Biochemist: What surface of the target does this nanobody cover?

Structural biologist: A patch of helices, strands and loops on versicolorin reductase from Sordariomycetes, with charged, polar and hydrophobic side chains. Every structure and outcome here is predicted, and none is measured.

Biochemist: The target sequence, possibly just one domain, is: MAIDSLSLDGKIAIVTGSGRENGIGAAIAVTLARNGAAVTIHYVSDSVTKRAHAVAQGVRADGGKAAVVQTSIETPEGAQYLVNETLRAFNTDHVDILSTCMTTANLTTKR

The starting nanobody, our first baseline, is: QVQLQESGGGLVQAGGSLRLSCAASGSTFGINRTGWYRQAPGKQRELLASILRFGSTEYADSVKDRFTISRDNAKNTVYLQINSLKPEDTAVYYCNSRAELIPEDYLEYWGQGTQVTVSS

Structure prediction before any mutation:
Amino acid sequence: MAIDSLSLDGKIAIVTGSGRENGIGAAIAVTLARNGAAVTIHYVSDSVTKRAHAVAQGVRADGGKAAVVQTSIETPEGAQYLVNETLRAFNTDHVDILSTCMTTANLTTKR
Amino acid sequence: QVQLQESGGGLVQAGGSLRLSCAASGSTFGINRTGWYRQAPGKQRELLASILRFGSTEYADSVKDRFTISRDNAKNTVYLQINSLKPEDTAVYYCNSRAELIPEDYLEYWGQGTQVTVSS
């Protein structure tokens, strides 16, 4: 039975740490987008830039909406930038879904 | 829409220092990341350091002990302090800025470059 993807239509999502195509974050972002959400792909390191944009391009090729934001979220200013760019990218005043995807390296770092 | 102007290059003796500047003008609002690169004759352009709008920095291993990237938001300028210069640091130094946009993934802007020459 086909899943009713309309359940996320009009929803705006941010998925942190989603720039690596083989990671859990990217899988979540792609799934949300397939169900109708507009998704922000988030990453930090320059070494991930091409991969993050490829994830977003894949979402768009499937007919979804994606934005890409590079920022550290260890500071309030970086987190605010991530939110603000998401609002601007999708012309909206709200974010409906926040998925935080932490790696082992992130677990060893104090906020 | 964005123009980058490098400055601060020149001739310096080995062991010396320079501060390179990358001044951005035009529609700079969306710039999130600026990097410094260099290219010696016959070599590929290499990334030396980058800085995000909100402070995160990265460095190539070959220069992280000697180079420091910084930003002055009031002047829309990113600096590269290059210390303990060696003849092998001789190159044209370029800055590159990136703005992430929809529907395009991003736009990049390059400066014209500034020559750094390190003499023995």
């Amino acid at each position: 039975m086909a899943i009713d993807s309309l359940s996320l239509d009009g929803k705006i999502a941010i998925v942190t740490g989603s720039g690596r195509e083989n990671g859990i974050g990217a899988a979540i972002a792609v799934t949300l987008a397939r169900n109708g959400a507009a998704v922000t792909i988030h990453y930090v390191s320059d070494s991930v830039t091409k991969r993050a944009h490829a994830v977003a391009q894949g979402v768009r090729a499937d007919g979804g909406k994606a934005a890409v934001v590079q920022t550290s979220i260890e500071t309030p200013e970086g987190a605010q930038y991530l939110v603000n760019e998401t609002l601007r990218a999708f012309n909206t005043d709200h974010v409906d879904i926040l998925s935080t995807c932490m790696t082992t390296a992130n677990l060893t770092t104090k906020r | 829409q964005v123009q980058l102007q490098e400055s601060g290059g020149g001739l310096v003796q080995a062991g010396g220092s320079l501060r390179l500047s990358c001044a951005a003008s035009g529609s700079t609002f969306g710039i999130n990341r600026t990097g410094w690169y260099r290219q010696a004759p016959g070599k590929q352009r290499e990334l030396l350091a980058s800085i995000l709008r909100f402070g995160s920095t990265e460095y190539a291993d070959s220069v992280k002990d000697r180079f420091t990237i910084s930003r002055d938001n009031a002047k829309n300028t990113v600096y590269l302090q290059i210390n303990s210069l060696k003849p092998e640091d001789t190159a044209v130094y370029y800055c590159n800025s990136r703005a992430e946009l929809i529907p395009e993934d991003y736009l990049e802007y390059w400066g014209q470059g500034t020559q750094v020459t390190v003499s023995s």

Numbering runs sequentially along each chain, and every mutation is in the nanobody. What does L52M with F54Y, both in CDR2, do?

Structural biologist: The modelled interaction gets much weaker. In the baseline, L52 rests against the target's Q70 and T71, and F54 against its E77, G78 and Y81. The mutant has no reliable pose, so I cannot tell whether the flexible methionine or the added hydroxyl is responsible.

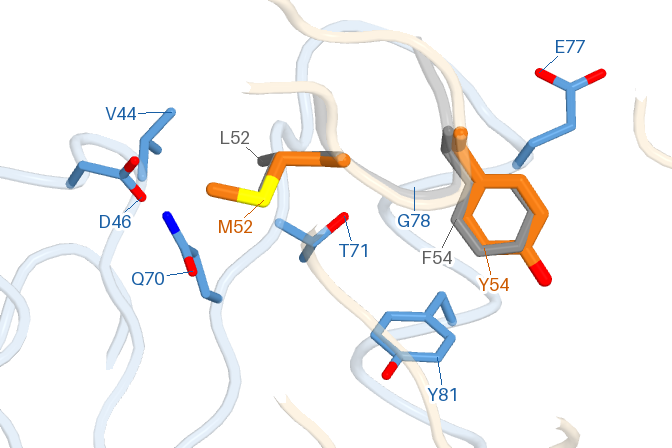
L52M and F54Y overlaid on the baseline pose near target Q70, T71 and Y81, with old side chains gray, new ones orange and target residues blue. Throughout, dashed lines are the polar contacts of just the one model drawn; some don't hold up in repeat predictions, and the text doesn't count them.

Biochemist: And N32H with R33N, in CDR1?

Structural biologist: Much weaker in the model, with no dependable placement. N32 normally hydrogen-bonds to the target's Q70 backbone and Y81, while R33 forms a salt bridge with target D46. Neutral asparagine cannot replace that charge pairing.

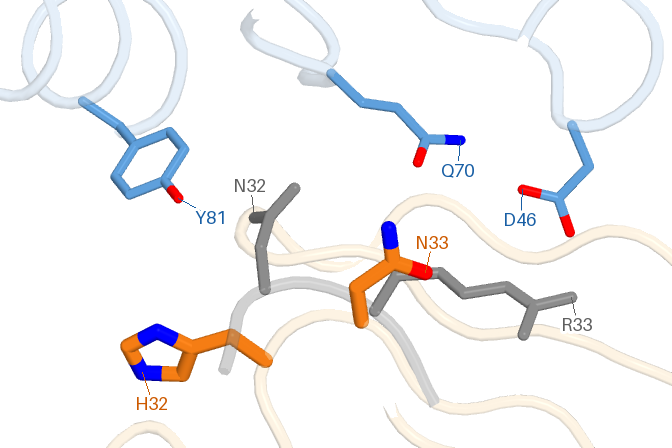
N32H and R33N overlaid on the baseline pose near target D46, Q70 and Y81.

Biochemist: What about L52H with F54Y?

Structural biologist: Predicted binding falls sharply, and the pose is uncertain. A polar ring may fit poorly where leucine meets target Q70 and T71, but the tyrosine could equally be the cause.

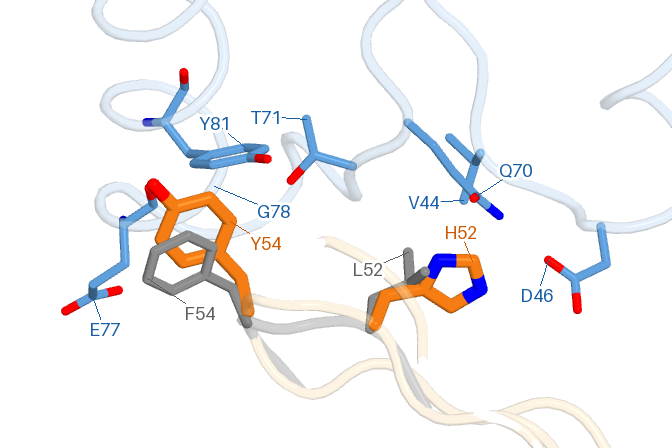
L52H and F54Y overlaid on the baseline pose near target Q70, T71 and Y81.

Biochemist: R33T together with D105E, in CDR3?

Structural biologist: This mutant's modelled interaction is far weaker, without a trustworthy pose. D105 only grazes target H53, so I suspect the loss of arginine's charge beside target D46.

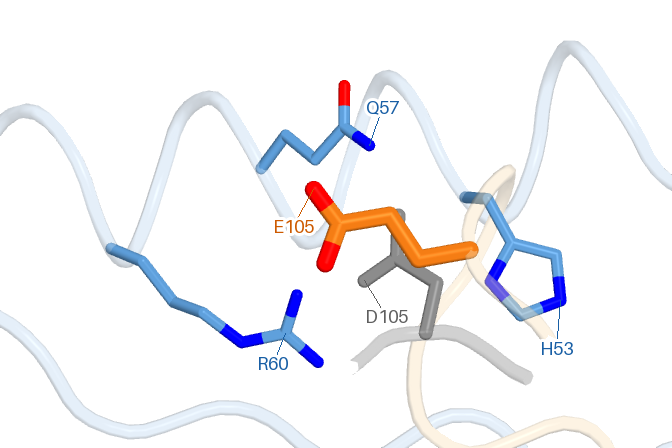
D105E overlaid on the baseline pose near target H53, Q57 and R60.

Biochemist: How does R98H with E100Q, both in CDR3, fare?

Structural biologist: The modelled interaction gets stronger, and this becomes the baseline. R98 gives up a salt bridge to target D46 and hydrogen bonds to T49 and Q70, with H98 making no lasting contact. But residue 100 trades its hydrogen bond to the target's Q70 backbone for one to the V68 backbone, and the main chains of Q100 and L101 now bond to target R88. P103 replaces I102 against target A89. The loop seems to settle differently, perhaps helped by removing a negative charge near target E85, though neither mutation can take sole credit.

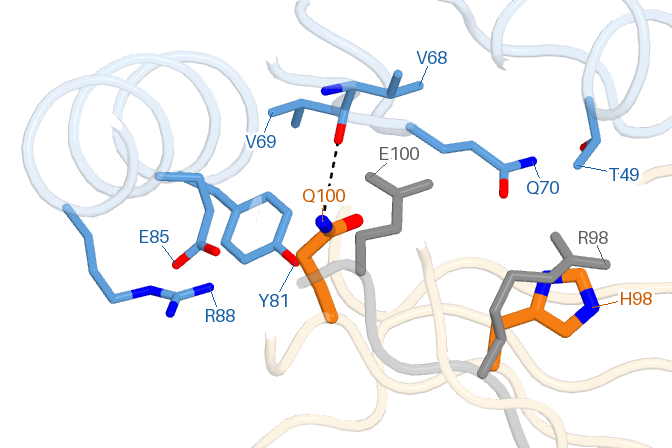
E100Q and R98H near target T49, V68, Q70 and R88.

Biochemist: From there, F54Y with E58K in CDR2?

Structural biologist: A large weakening is predicted, with no credible pose. E58 hydrogen-bonds to the target's S45 and D46 backbone. Lysine might seem a better neighbour for acidic D46, but it cannot accept hydrogen bonds as glutamate does.

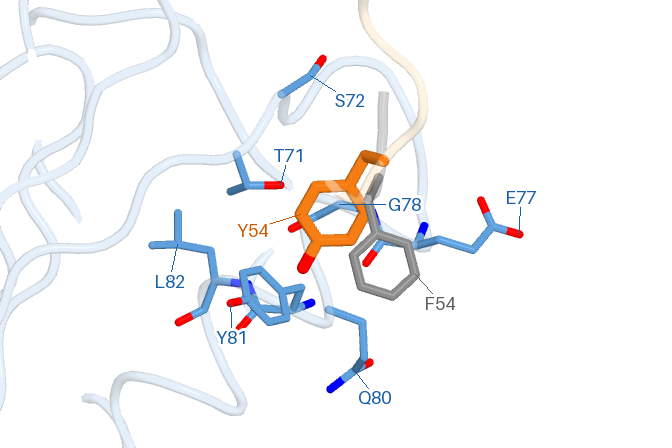
F54Y overlaid on the baseline pose near target E77, G78 and Y81.

Biochemist: And F54Y with E58D?

Structural biologist: The modelled interaction weakens. Y54 keeps phenylalanine's contacts with target E77, G78 and Y81, but D58 merely brushes S45 and D46, apparently too short to hydrogen-bond. L101 also loses its bond to target R88.

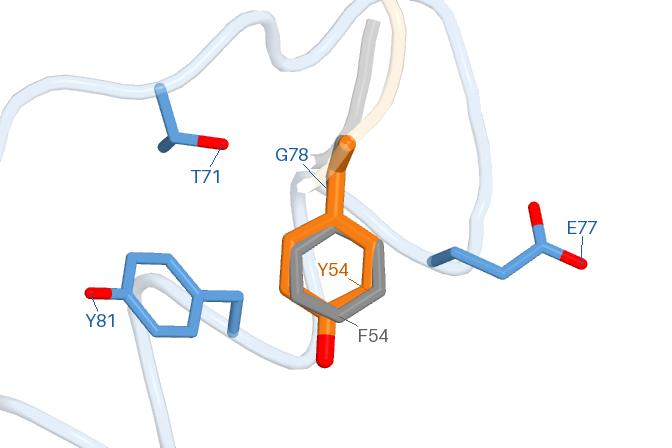
F54Y near target T71, E77, G78 and Y81.

Biochemist: What happens with L101F and Y106V in CDR3?

Structural biologist: Predicted binding is weaker. F101 retains the bond to target R88, which uses the main chain. Y106 spans target T49 and H53, whereas the smaller valine reaches only H53, and that lost coverage may be the cost.

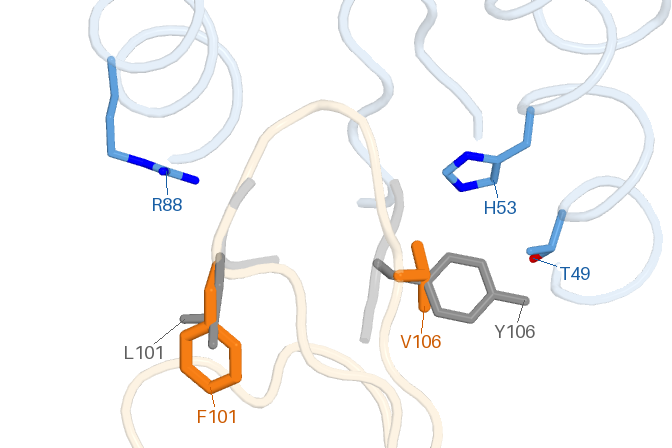
L101F and Y106V near target T49, H53 and R88.

Biochemist: R53N with E58D, both in CDR2?

Structural biologist: The computed interaction comes out weaker. The nanobody's R53 only skims target Y81, and asparagine makes no consistent contact. D58 again loses the hydrogen bonds to target S45 and D46, which suggests glutamate's length matters. A new contact between P103 and target A67 does not compensate.

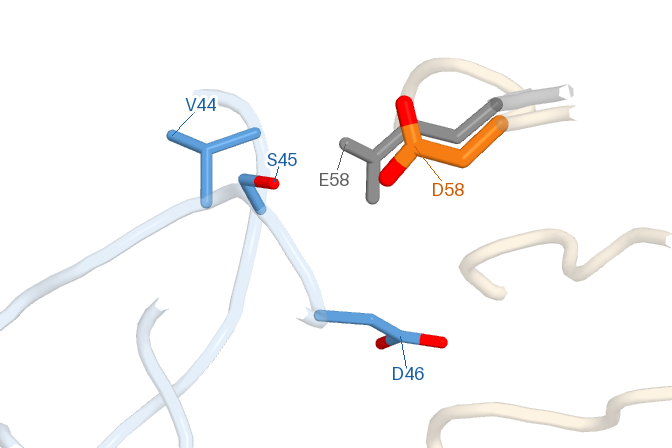
E58D near target V44, S45 and D46.

Biochemist: How about N32Y with Q100M?

Structural biologist: Far weaker in the model, and the placement is unreliable. Both mutations remove amides that hydrogen-bond to target backbone, N32 at Q70 and Q100 at V68. Tyrosine may be too bulky, and methionine is a poor hydrogen-bonding partner.

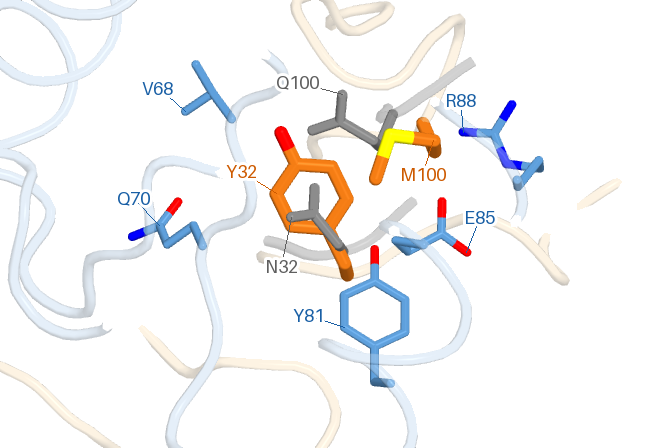
N32Y and Q100M overlaid on the baseline pose near target V68, Q70 and Y81.

Biochemist: And N32H with F54G?

Structural biologist: The modelled interaction loses strength. H32 still lies against target Y81 but lacks the bond to the Q70 backbone. Glycine gains a main-chain hydrogen bond to target T75, yet leaves no ring to cover E77, G78 and Y81. The bond from L101 to target R88 goes too.

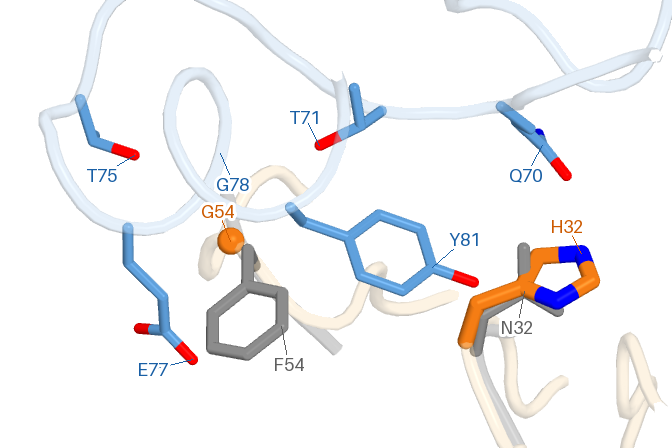
N32H and F54G near target Q70, T75, E77 and Y81.

Biochemist: What does F54Y do alongside Q100E?

Structural biologist: The pair weakens predicted binding. Y54 touches target E77 and Y81 but no longer G78. E100 returns to the target's Q70 backbone, with its charge near E85, where repulsion is plausible. The CDR3 bonds to target R88 vanish, and I102 replaces P103 against A89.

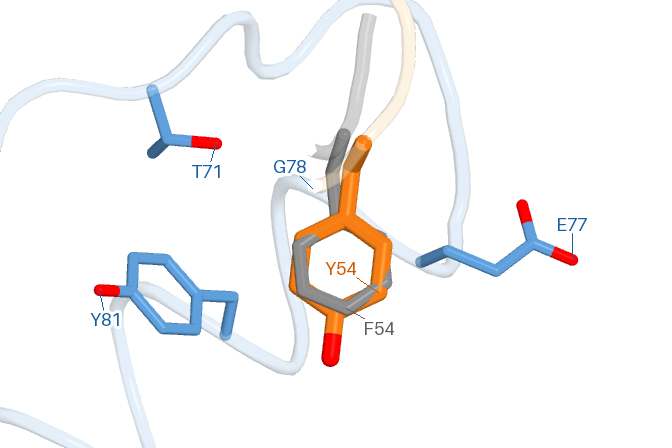
F54Y near target T71, E77, G78 and Y81.

Biochemist: S50D with L52I, in CDR2?

Structural biologist: The modelled interaction becomes much weaker, with no convincing pose. S50 hydrogen-bonds to target D46, so aspartate would probably put like charges together. Isoleucine's branching may also disturb the fit against target Q70 and T71.

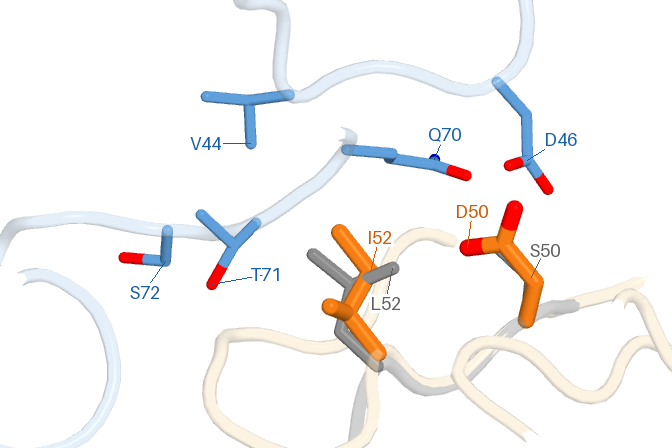
S50D and L52I overlaid on the baseline pose near target D46, Q70 and T71.

Biochemist: And Q100E with E104T, in CDR3?

Structural biologist: The modelled interaction is essentially unchanged, and the baseline stays. E100 loses glutamine's hydrogen bonds, and L101 and P103 let go of target R88 and A89, while I102 now meets R88. T104 still leans on target R60, but its main-chain bond moves from R60 to H53. These shifts may offset each other, so a charge at position 100 is not always costly.

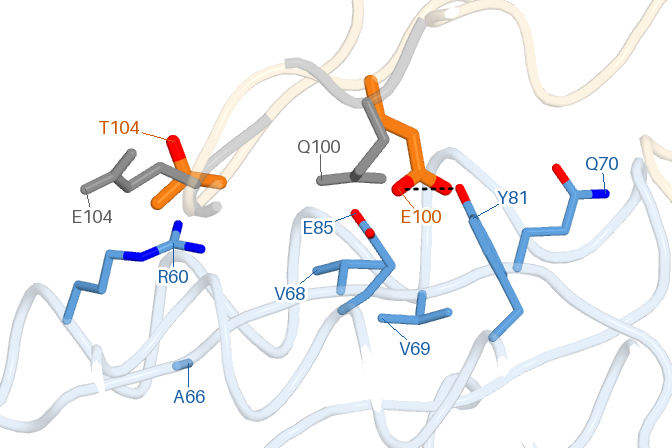
Q100E and E104T near target R60, V68, Q70 and E85.

Biochemist: What about Q100L and E104L?

Structural biologist: Predicted binding is far weaker, and no pose is dependable. Leucine cannot make the side-chain bond from Q100 to target V68, and it removes the negative charge of E104 beside target R60. These spots may need polar groups.

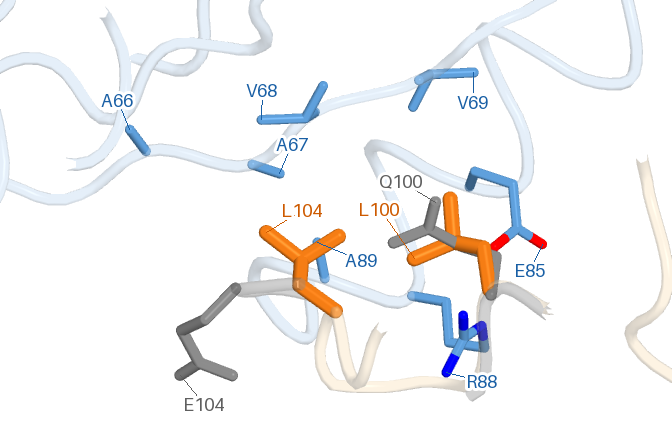
Q100L and E104L overlaid on the baseline pose near target V68, E85 and R88.

Biochemist: R33K with Y106F?

Structural biologist: Much weaker in the model, with an uncertain placement. Lysine keeps the charge that pairs with target D46, and phenylalanine keeps the ring that covers T49 and H53, so the contacts do not readily explain it. Arginine's forked tip or tyrosine's hydroxyl may matter.

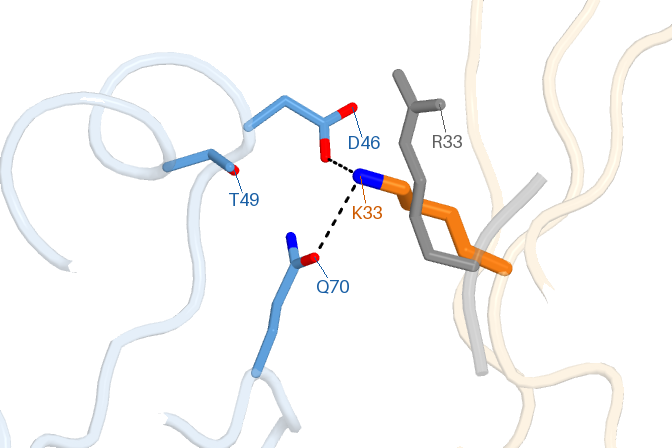
R33K near target D46, T49 and Q70.

Biochemist: G55P with S56Y, in CDR2?

Structural biologist: These make the modelled interaction stronger, and the mutant becomes the baseline. S56 hardly reaches the target's V44 and S72, whereas tyrosine's broad ring settles against both. Neither glycine nor proline at 55 holds a target contact, but proline may stiffen the loop, so the gain belongs to the pair.

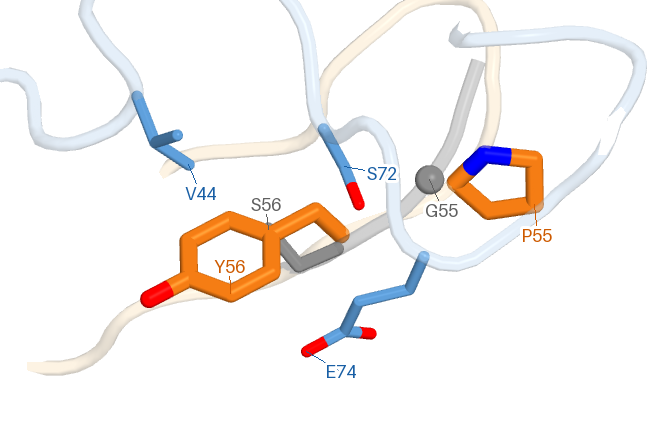
G55P and S56Y near target V44, S72 and E74.

Biochemist: On that baseline, R33N with Q100V?

Structural biologist: The modelled interaction weakens greatly. N33 loses the salt bridge to target D46 and just grazes Q70. Q100 touches the target only lightly in this baseline, and valine moves over to target H53. H98 gains hydrogen bonds to target D46 and Q70, but N32 loses its bond to Q70, S50 touches D46 without bonding, and L52 leaves T71. The interface appears to shift.

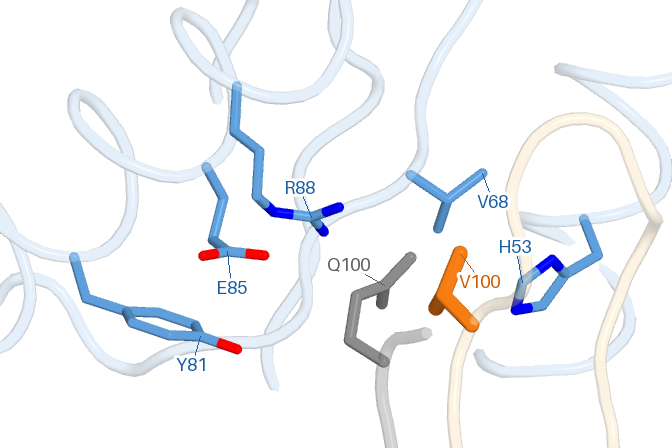
Q100V near target H53, V68, Y81 and R88.

Biochemist: Which design is best overall?

Structural biologist: The one carrying G55P, S56Y, R98H and E100Q. Its modelled interaction is far stronger than the starting nanobody's, although confidence in the interface is only moderate.

Its sequence is: QVQLQESGGGLVQAGGSLRLSCAASGSTFGINRTGWYRQAPGKQRELLASILRFPYTEYADSVKDRFTISRDNAKNTVYLQINSLKPEDTAVYYCNSHAQLIPEDYLEYWGQGTQVTVSS

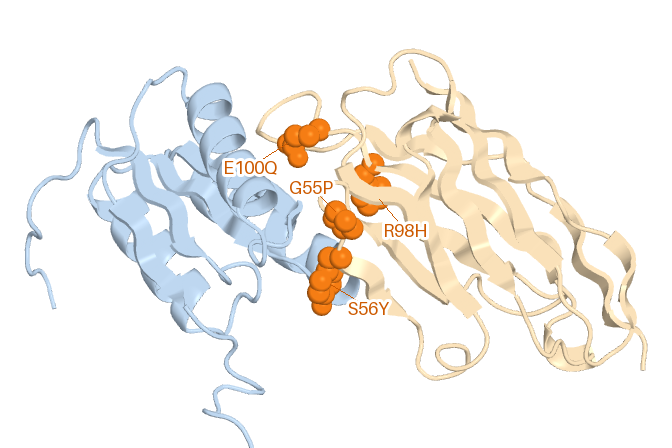
The whole final complex, with the target pale blue, the nanobody pale orange and side chains that differ from the start as orange spheres.

Biochemist: So what does this target want from a binder?

Structural biologist: The predictions favor a polar network around target D46: R33 for the salt bridge, S50 as a small hydrogen-bond donor, and E58, long enough to bond to target S45 and the D46 backbone. Framework residue L47 also lies against D46, and N32 supplies a compact amide for the target's Q70 backbone.

Around these, they favor hydrophobic and aromatic cover: L52 on target Q70 and T71, F54 on E77, G78 and Y81, Y56 on V44 and S72, and Y106 on T49 and H53. In CDR3, they favor H98 with neutral Q100, letting P103 bond main chain to main chain with target V68 and rest on A89, while E104 meets R60.

Every mutation came paired, so the cautions are inferences. The predictions argue against replacing R33, even with lysine, enlarging N32, putting an acid at 50, changing L52 or F54, shortening or reversing the charge of E58, shrinking Y106, and placing a hydrophobic side chain at 100.